Target, a glyoxalase/bleomycin resistance protein/dioxygenase from Pseudomonadota: MNIDYIEFVASDFSSVMAFYGSVFGWEFEEWGEEYLAFSNAGLEGGFRKSKDKPVRGGTLVILLAKDMEALEATEKSVLEAGGTVTEHHEFPGGKRFHFLDPVGNELAVWTKRPIEE

Starting minibinder and initial template: NAANLSSSEVASLYRRLRHYSRQYFALRRQLRDNPGLSPEERARIEQRMAEIKRIVIEILKALQ

Here is the predicted structure of the unmutated complex.
Amino acid sequence: MNIDYIEFVASDFSSVMAFYGSVFGWEFEEWGEEYLAFSNAGLEGGFRKSKDKPVRGGTLVILLAKDMEALEATEKSVLEAGGTVTEHHEFPGGKRFHFLDPVGNELAVWTKRPIEE
Amino acid sequence: NAANLSSSEVASLYRRLRHYSRQYFALRRQLRDNPGLSPEERARIEQRMAEIKRIVIEILKALQ
């Protein structure tokens, strides 16, 4: 059995579409006022309309950047699109940063450190 | 509405939601990536997309 679908909450669909569309190229379809579906994220998913704040510190969705250059460019794009960068981590295998999207969901982006030949 | 549904019925509705979501986006990509589609092929895909959207809205309505 595999992870098949990921569902977030959002208080505002317009800000989520703008953020994930511009930073990560996710594609969206609004299905009425209460549900926003997304695709082109590696896994299918959606956002349910909710006034509740997203929970942090539990499950973390971690996105993959192609390389260090892409990781740095993505961090800049997150900031420019209105996200908040919260943490940076370095480890022998690579680097990652955490961010909050405009509605408070926490995610991270990581990449592998290049292997020197 | 979800208050009147068994857990089995809710799970079935969520499975259908995911199934139709995948089909919808696959069809939308097919239209985008294939500008050479015949008018008949394009219309058939668009008709199926409209049908899926109606189905998904009914599923979401049942889950409210």

All structures and effects described here are computed, not measured by experiment.

## Candidate 1: S21T

The S21T variant shows essentially unchanged predicted binding. In the binder's first helix, S21 rests against target W31, whereas threonine only grazes target W31 and A37. The extra methyl group brings no evident gain, and the template keeps serine.

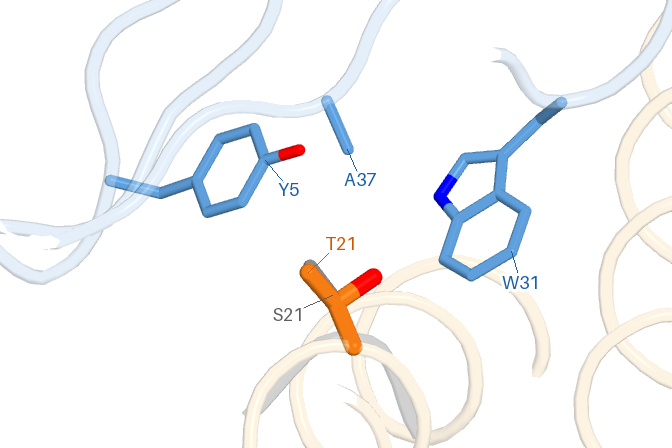
S21T near target Y5, W31 and A37, with the old side chain in gray, the new one in orange and target residues in blue. Throughout, dashed lines are the polar contacts of just the one model drawn; a bond that most other predictions lack is treated as absent in the text.

## Candidate 2: R32N

For predicted binding, R32N is inconsequential and is not adopted. Binder R32 forms a salt bridge with E27 on a target strand, while the shorter, neutral asparagine makes no lasting contact. This ion pair appears dispensable.

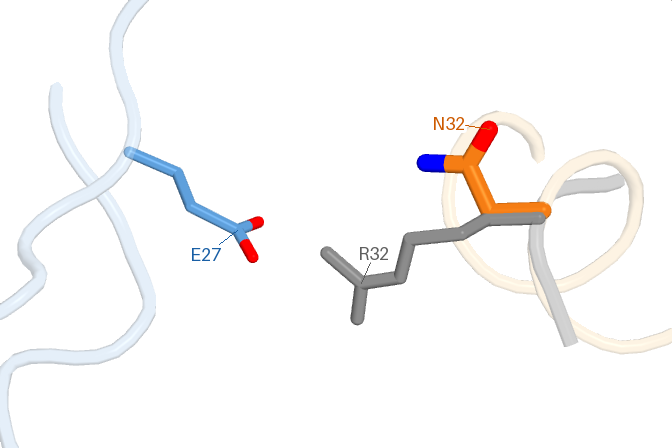
R32N beside target E27.

## Candidate 3: S21M

Calculations indicate that S21M is neutral toward complex formation. Methionine reaches beyond target W31 to Y35 and A37, but binder F25 loses contact with target E27. The broader nonpolar contact yields no net benefit, so serine stays.

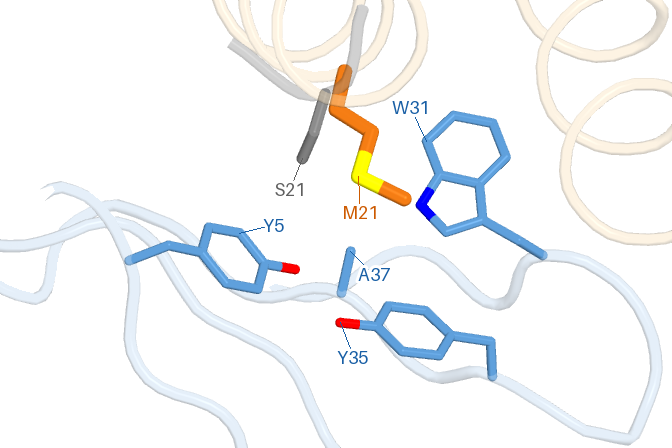
S21M with target Y5, W31, Y35 and A37.

## Candidate 4: Y24F/R29M

The computed change in binding for Y24F/R29M is negligible, and the template stands. Removing the hydroxyl of binder Y24 ends its hydrogen bond to target E29, although the ring lies against both E29 and W31. Binder R29 only brushes target S39, and methionine loses that contact.

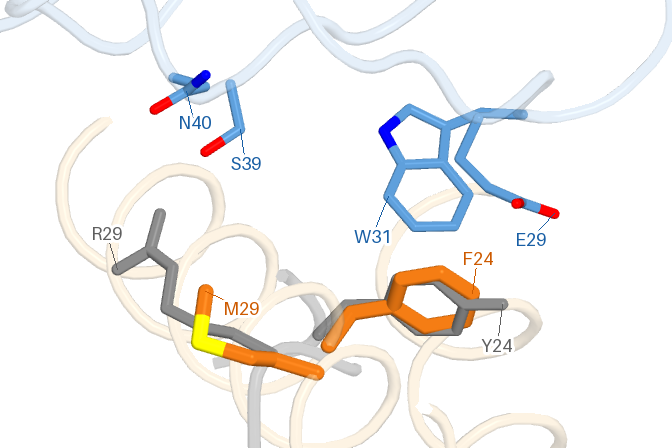
Y24F/R29M with target E29, W31, S39 and N40.

## Candidate 5: Y14T

Carrying Y14T, the modelled complex appears about as stable as that of the template. Neither residue at this first-helix position engages the target consistently, which fits the outcome. Tyrosine is retained.

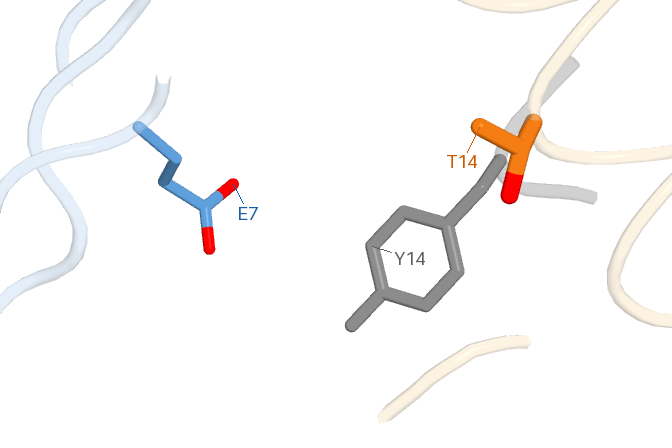
Y14T near target E7.

## Candidate 6: R22Q/Y24W

The R22Q/Y24W variant shows similar predicted binding and is set aside. Glutamine preserves the contact of binder R22 with target E44 but not its salt bridge to target D4. Tryptophan lies against target E29 and W31 without tyrosine's hydrogen bond. The losses may be minor, or offset by the larger ring.

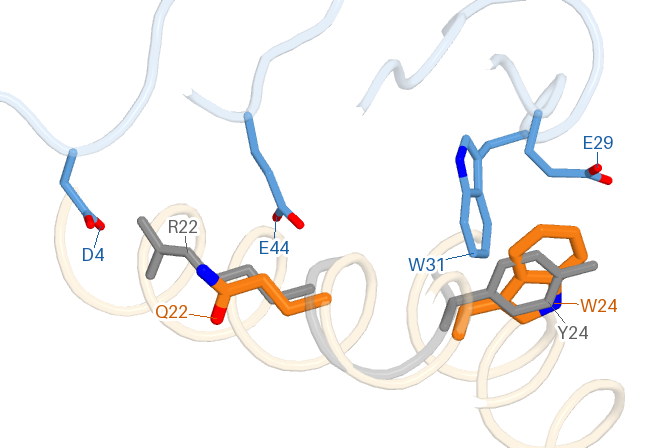
R22Q/Y24W with target D4, E29, W31 and E44.

## Candidate 7: R18M/R29A

For predicted binding, R18M/R29A makes little difference, and neither mutation is kept. Methionine maintains the contact of binder R18 with target Y5 but gives up the salt bridge to target D4. Alanine removes a marginal contact with target S39, and binder F25 loses target E27. Charge at binder position 18 seems not to be essential.

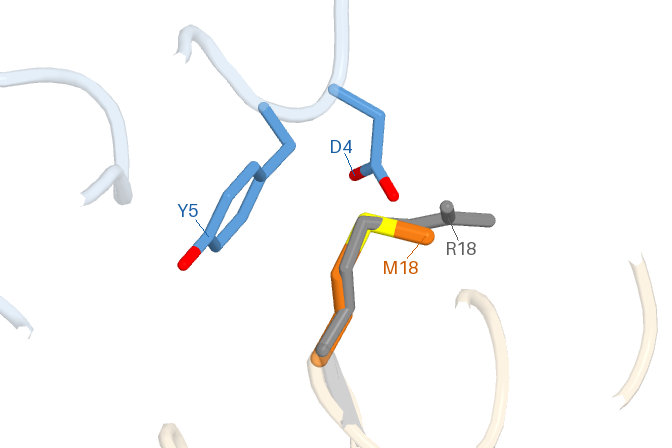
R18M beside target D4 and Y5.

## Candidate 8: R18Q/S21D

Calculations indicate that R18Q/S21D disfavors complex formation, and it is rejected. No reliable bound arrangement emerges. In the template, R18 meets target D4 and Y5, and S21 meets target W31. Exchanging a positive charge for a negative one against an acidic surface is plausibly costly, especially beside an indole ring, but the two mutations cannot be separated.

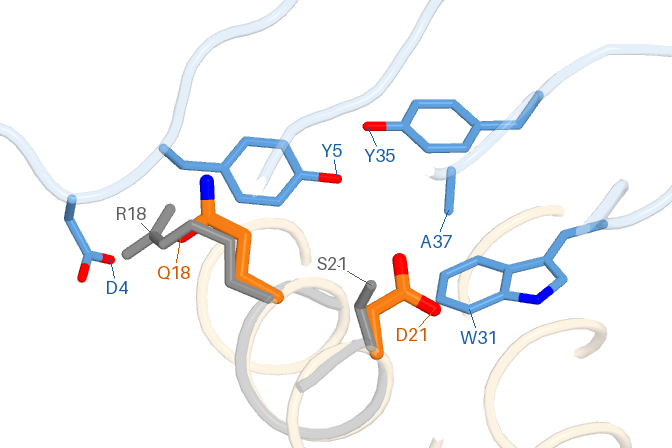
R18Q/S21D laid onto the template's pose, with target D4, Y5, W31, Y35 and A37.

## Candidate 9: R32K

No appreciable change in binding is predicted for R32K. Lysine conserves both the positive charge and the salt bridge to target E27. The template keeps arginine.

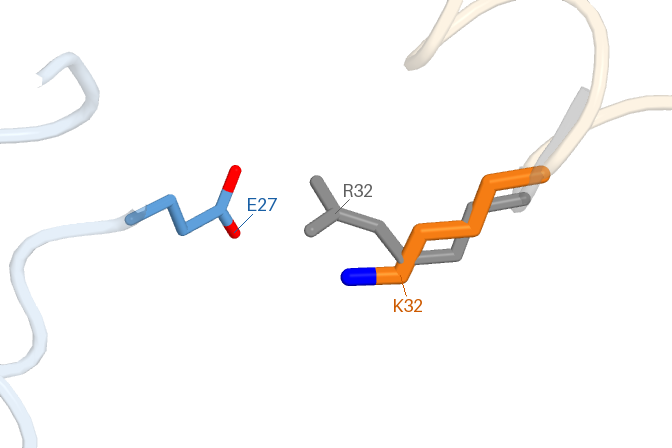
R32K beside target E27.

## Candidate 10: F25I/R32K

Carrying F25I/R32K, the modelled complex appears as stable as before, and the template is unchanged. Binder F25 spans target strand residues E27, F28, E29, A37, F38 and S39, whereas isoleucine only skims A37 and S39. Binder K32 does not hold target E27, and binder Y24 and R28 lose their hydrogen bonds.

Meanwhile, binder Y14 gains contact with target Y35 and R48, and binder R18 switches from target D4 to E7. This suggests a shifted binder whose new contacts compensate for those lost.

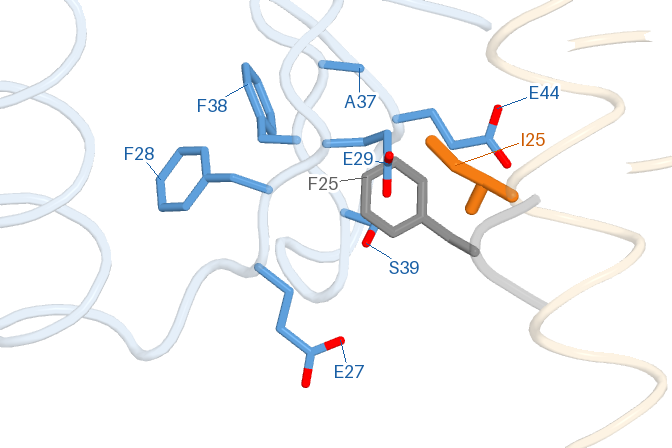
F25I with target E27, F28, E29, A37, F38, S39 and E44.

## Candidate 11: Y14H/R28K

The Y14H/R28K variant shows unchanged predicted binding and is not carried forward. Histidine, like tyrosine, has no persistent target partner. Lysine reproduces both interactions of binder R28: a hydrogen bond to the backbone of target F28 and a salt bridge with target E29.

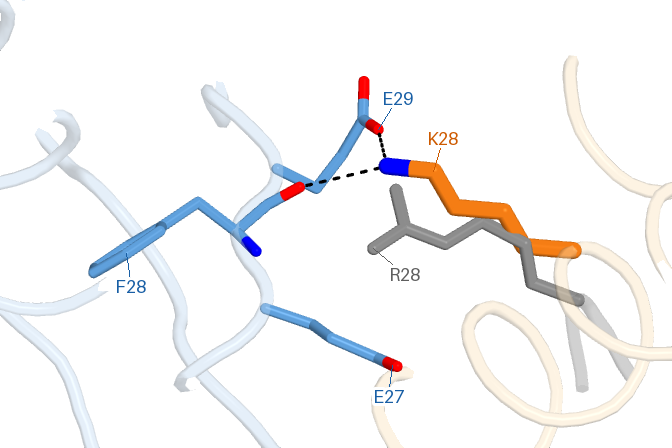
R28K with target E27, F28 and E29.

## Candidate 12: Y24I/Q64K

For predicted binding, Y24I/Q64K is harmful and is discarded. The binder cannot be placed with confidence. Isoleucine removes the ring and hydroxyl that meet target E29, while lysine replaces a terminal glutamine that grazes target E34. Since the hydrogen bond is dispensable in other candidates, these contacts do not readily explain the decline.

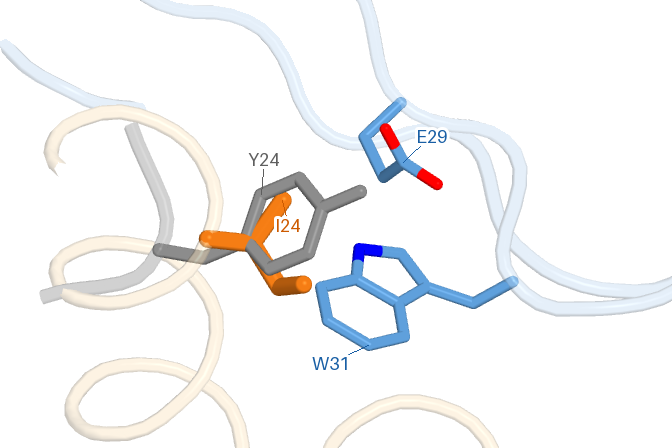
Y24I near target E29 and W31.

## Candidate 13: Y24V/R28K

Calculations indicate that Y24V/R28K is neutral toward complex formation, so the template stays. Valine touches target E29 and W31 without a hydrogen bond, and lysine again preserves the arginine's interactions. Binder position 24 thus tolerates a small branched side chain, which argues against blaming candidate 12 simply on the missing ring.

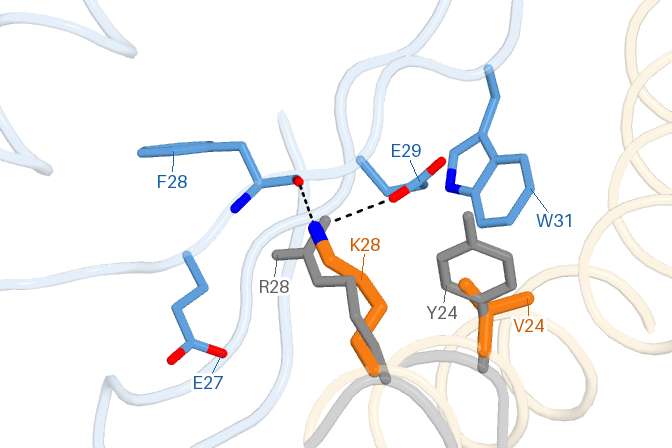
Y24V/R28K with target E27, F28, E29 and W31.

## Candidate 14: F25H/R28K

Computed binding decreases with F25H/R28K, and the pair is dropped. The complex has no dependable geometry. Because R28K is tolerated in two other candidates, histidine is the likelier cause. Its polar ring may suit the target strand surface around A37 and F38 less well than nonpolar phenylalanine or isoleucine.

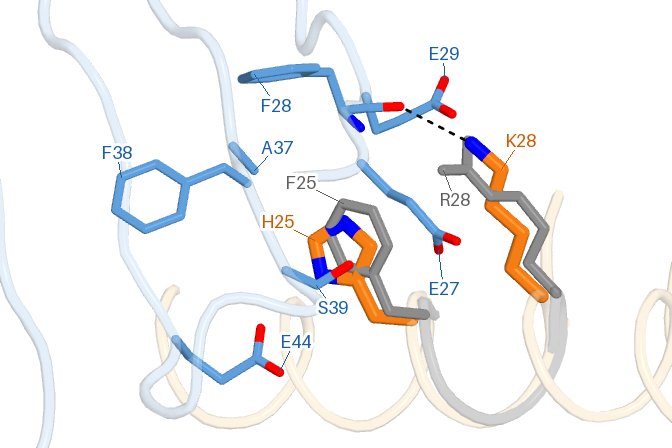
F25H/R28K with target E27, F28, E29, A37, F38, S39 and E44.

## Candidate 15: Y24H/R32H

Carrying Y24H/R32H, the modelled complex appears about as stable as that of the template, which is retained. Binder H24 keeps the hydrogen bond to target E29 and also touches target W31. Binder H32 loses the salt bridge to target E27, and binder K53 loses its bridge to target E29, again suggesting that individual ion pairs are expendable.

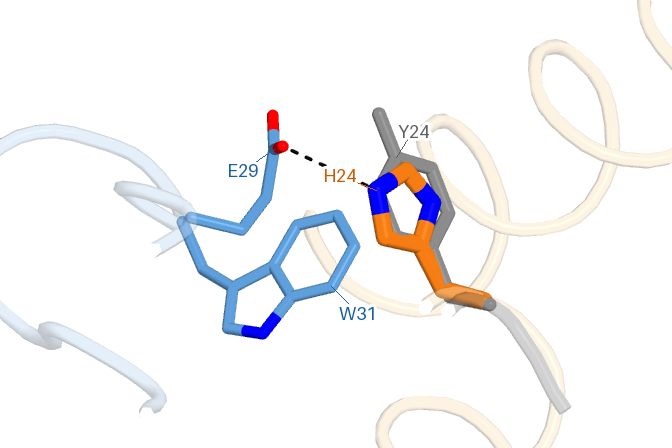
Y24H beside target E29 and W31.

## Candidate 16: V56Y

The V56Y variant shows reduced predicted binding and is rejected. V56, in the binder's second helix, sits against target W31, but with tyrosine no credible bound structure is obtained. The much larger side chain probably crowds the space that the tryptophan occupies.

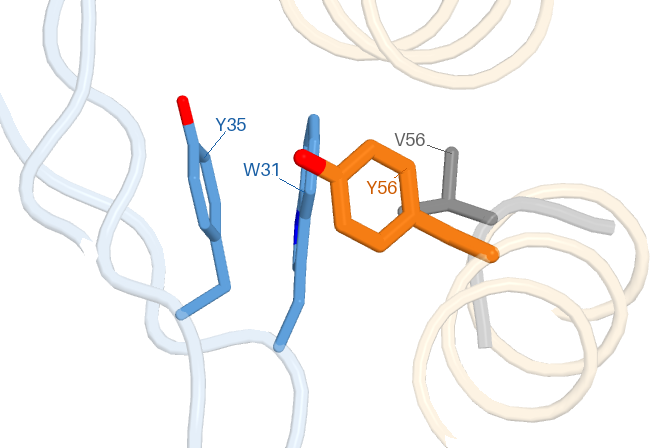
V56Y near target W31 and Y35.

## Candidate 17: L17F

For predicted binding, L17F is strongly beneficial, and this variant becomes the template. In the first helix, leucine contacts only target W31, whereas phenylalanine reaches target Y5, W31 and Y35. Its ring likely fills this aromatic cluster more completely and buries more nonpolar surface. Binder R18 also gains a salt bridge with target E44, while binder F25 loses contact with target E27.

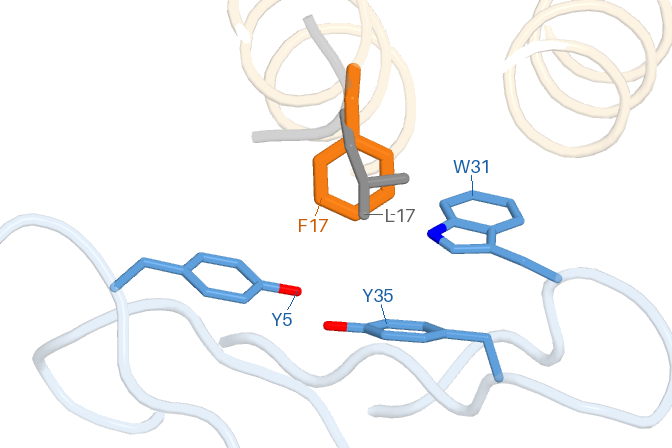
L17F with target Y5, W31 and Y35.

## Candidate 18: Y14R/Y24F

Calculations indicate that Y14R/Y24F favors complex formation, and both mutations join L17F in the template. Binder F24 keeps the tyrosine's contacts with target E29 and W31 but loses the hydrogen bond, and binder R14 has no stable partner. The contacts do not explain the gain. Long-range attraction between arginine and the acidic target could contribute, but neither mutation is tested alone.

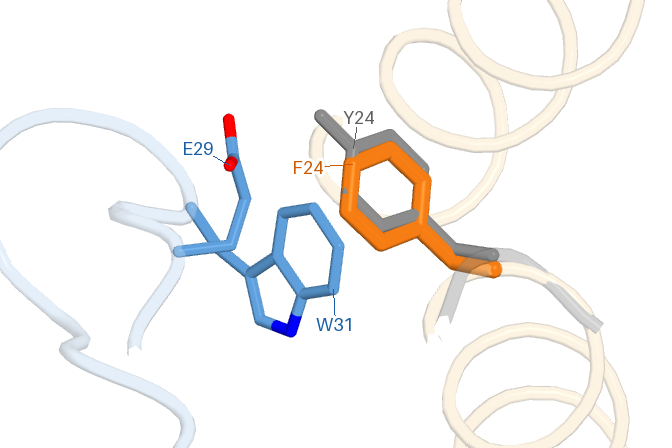
Y24F beside target E29 and W31.

## Candidate 19: R22K/L60V

Predicted binding increases with R22K/L60V, and both mutations are adopted. Lysine preserves the salt bridge to target D4. In the second helix, valine maintains leucine's contacts with target W31 and Y35, and binder Q64 now rests against target E34. The smaller valine may let the helix end settle closer, although the gain cannot be assigned to either mutation.

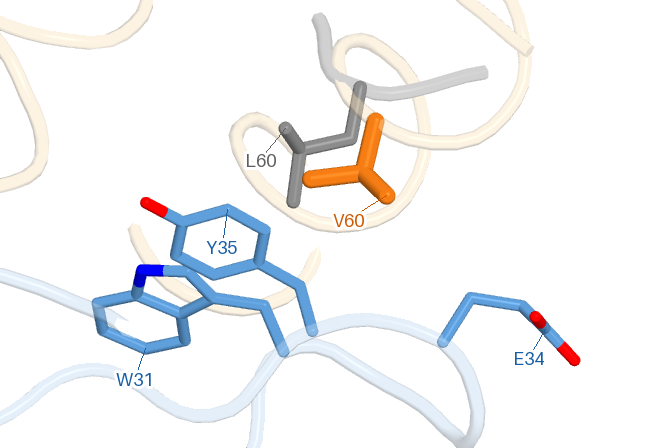
L60V with target W31, E34 and Y35.

## What the target favors

The best design carries Y14R/L17F/R22K/Y24F/L60V and is predicted to bind far better than the starting minibinder, with a confidently modelled interface.

Final sequence: NAANLSSSEVASLRRRFRHYSKQFFALRRQLRDNPGLSPEERARIEQRMAEIKRIVIEIVKALQ

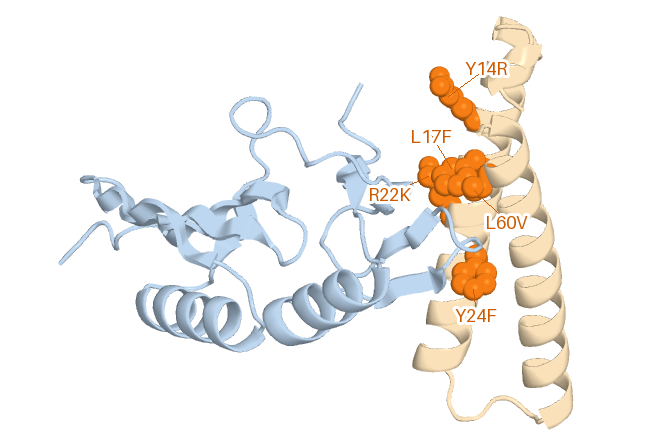
The final complex, with the target in pale blue, the binder in pale orange and side chains that differ from the start as orange spheres.

The predictions favor nonpolar enclosure of the target's loop residue W31, supplied by binder F17, F24, V56, I57 and V60. The clearest preference is for phenylalanine at binder position 17, where it also meets target Y5 and Y35. Compact aliphatic side chains suit binder positions 56 and 60, while position 24 accepts varied residues and needs no hydrogen bond. Binder position 25 appears to need a nonpolar side chain, with phenylalanine covering target E29, A37, F38 and S39.

Around this core, positive binder residues complement the target's acids: R18 pairs with D4 and E44, K22 with D4, R29 with E44, R28 and K53 with E29, and R32 with E27. Several of these bridges can be lost with little predicted effect, and lysine serves as well as arginine at binder position 28.

The predictions argue against a bulky residue such as tyrosine at binder position 56. Less certainly, because they arise in paired mutations, they also disfavor histidine at position 25, aspartate at 21 together with glutamine at 18, and the combination Y24I/Q64K.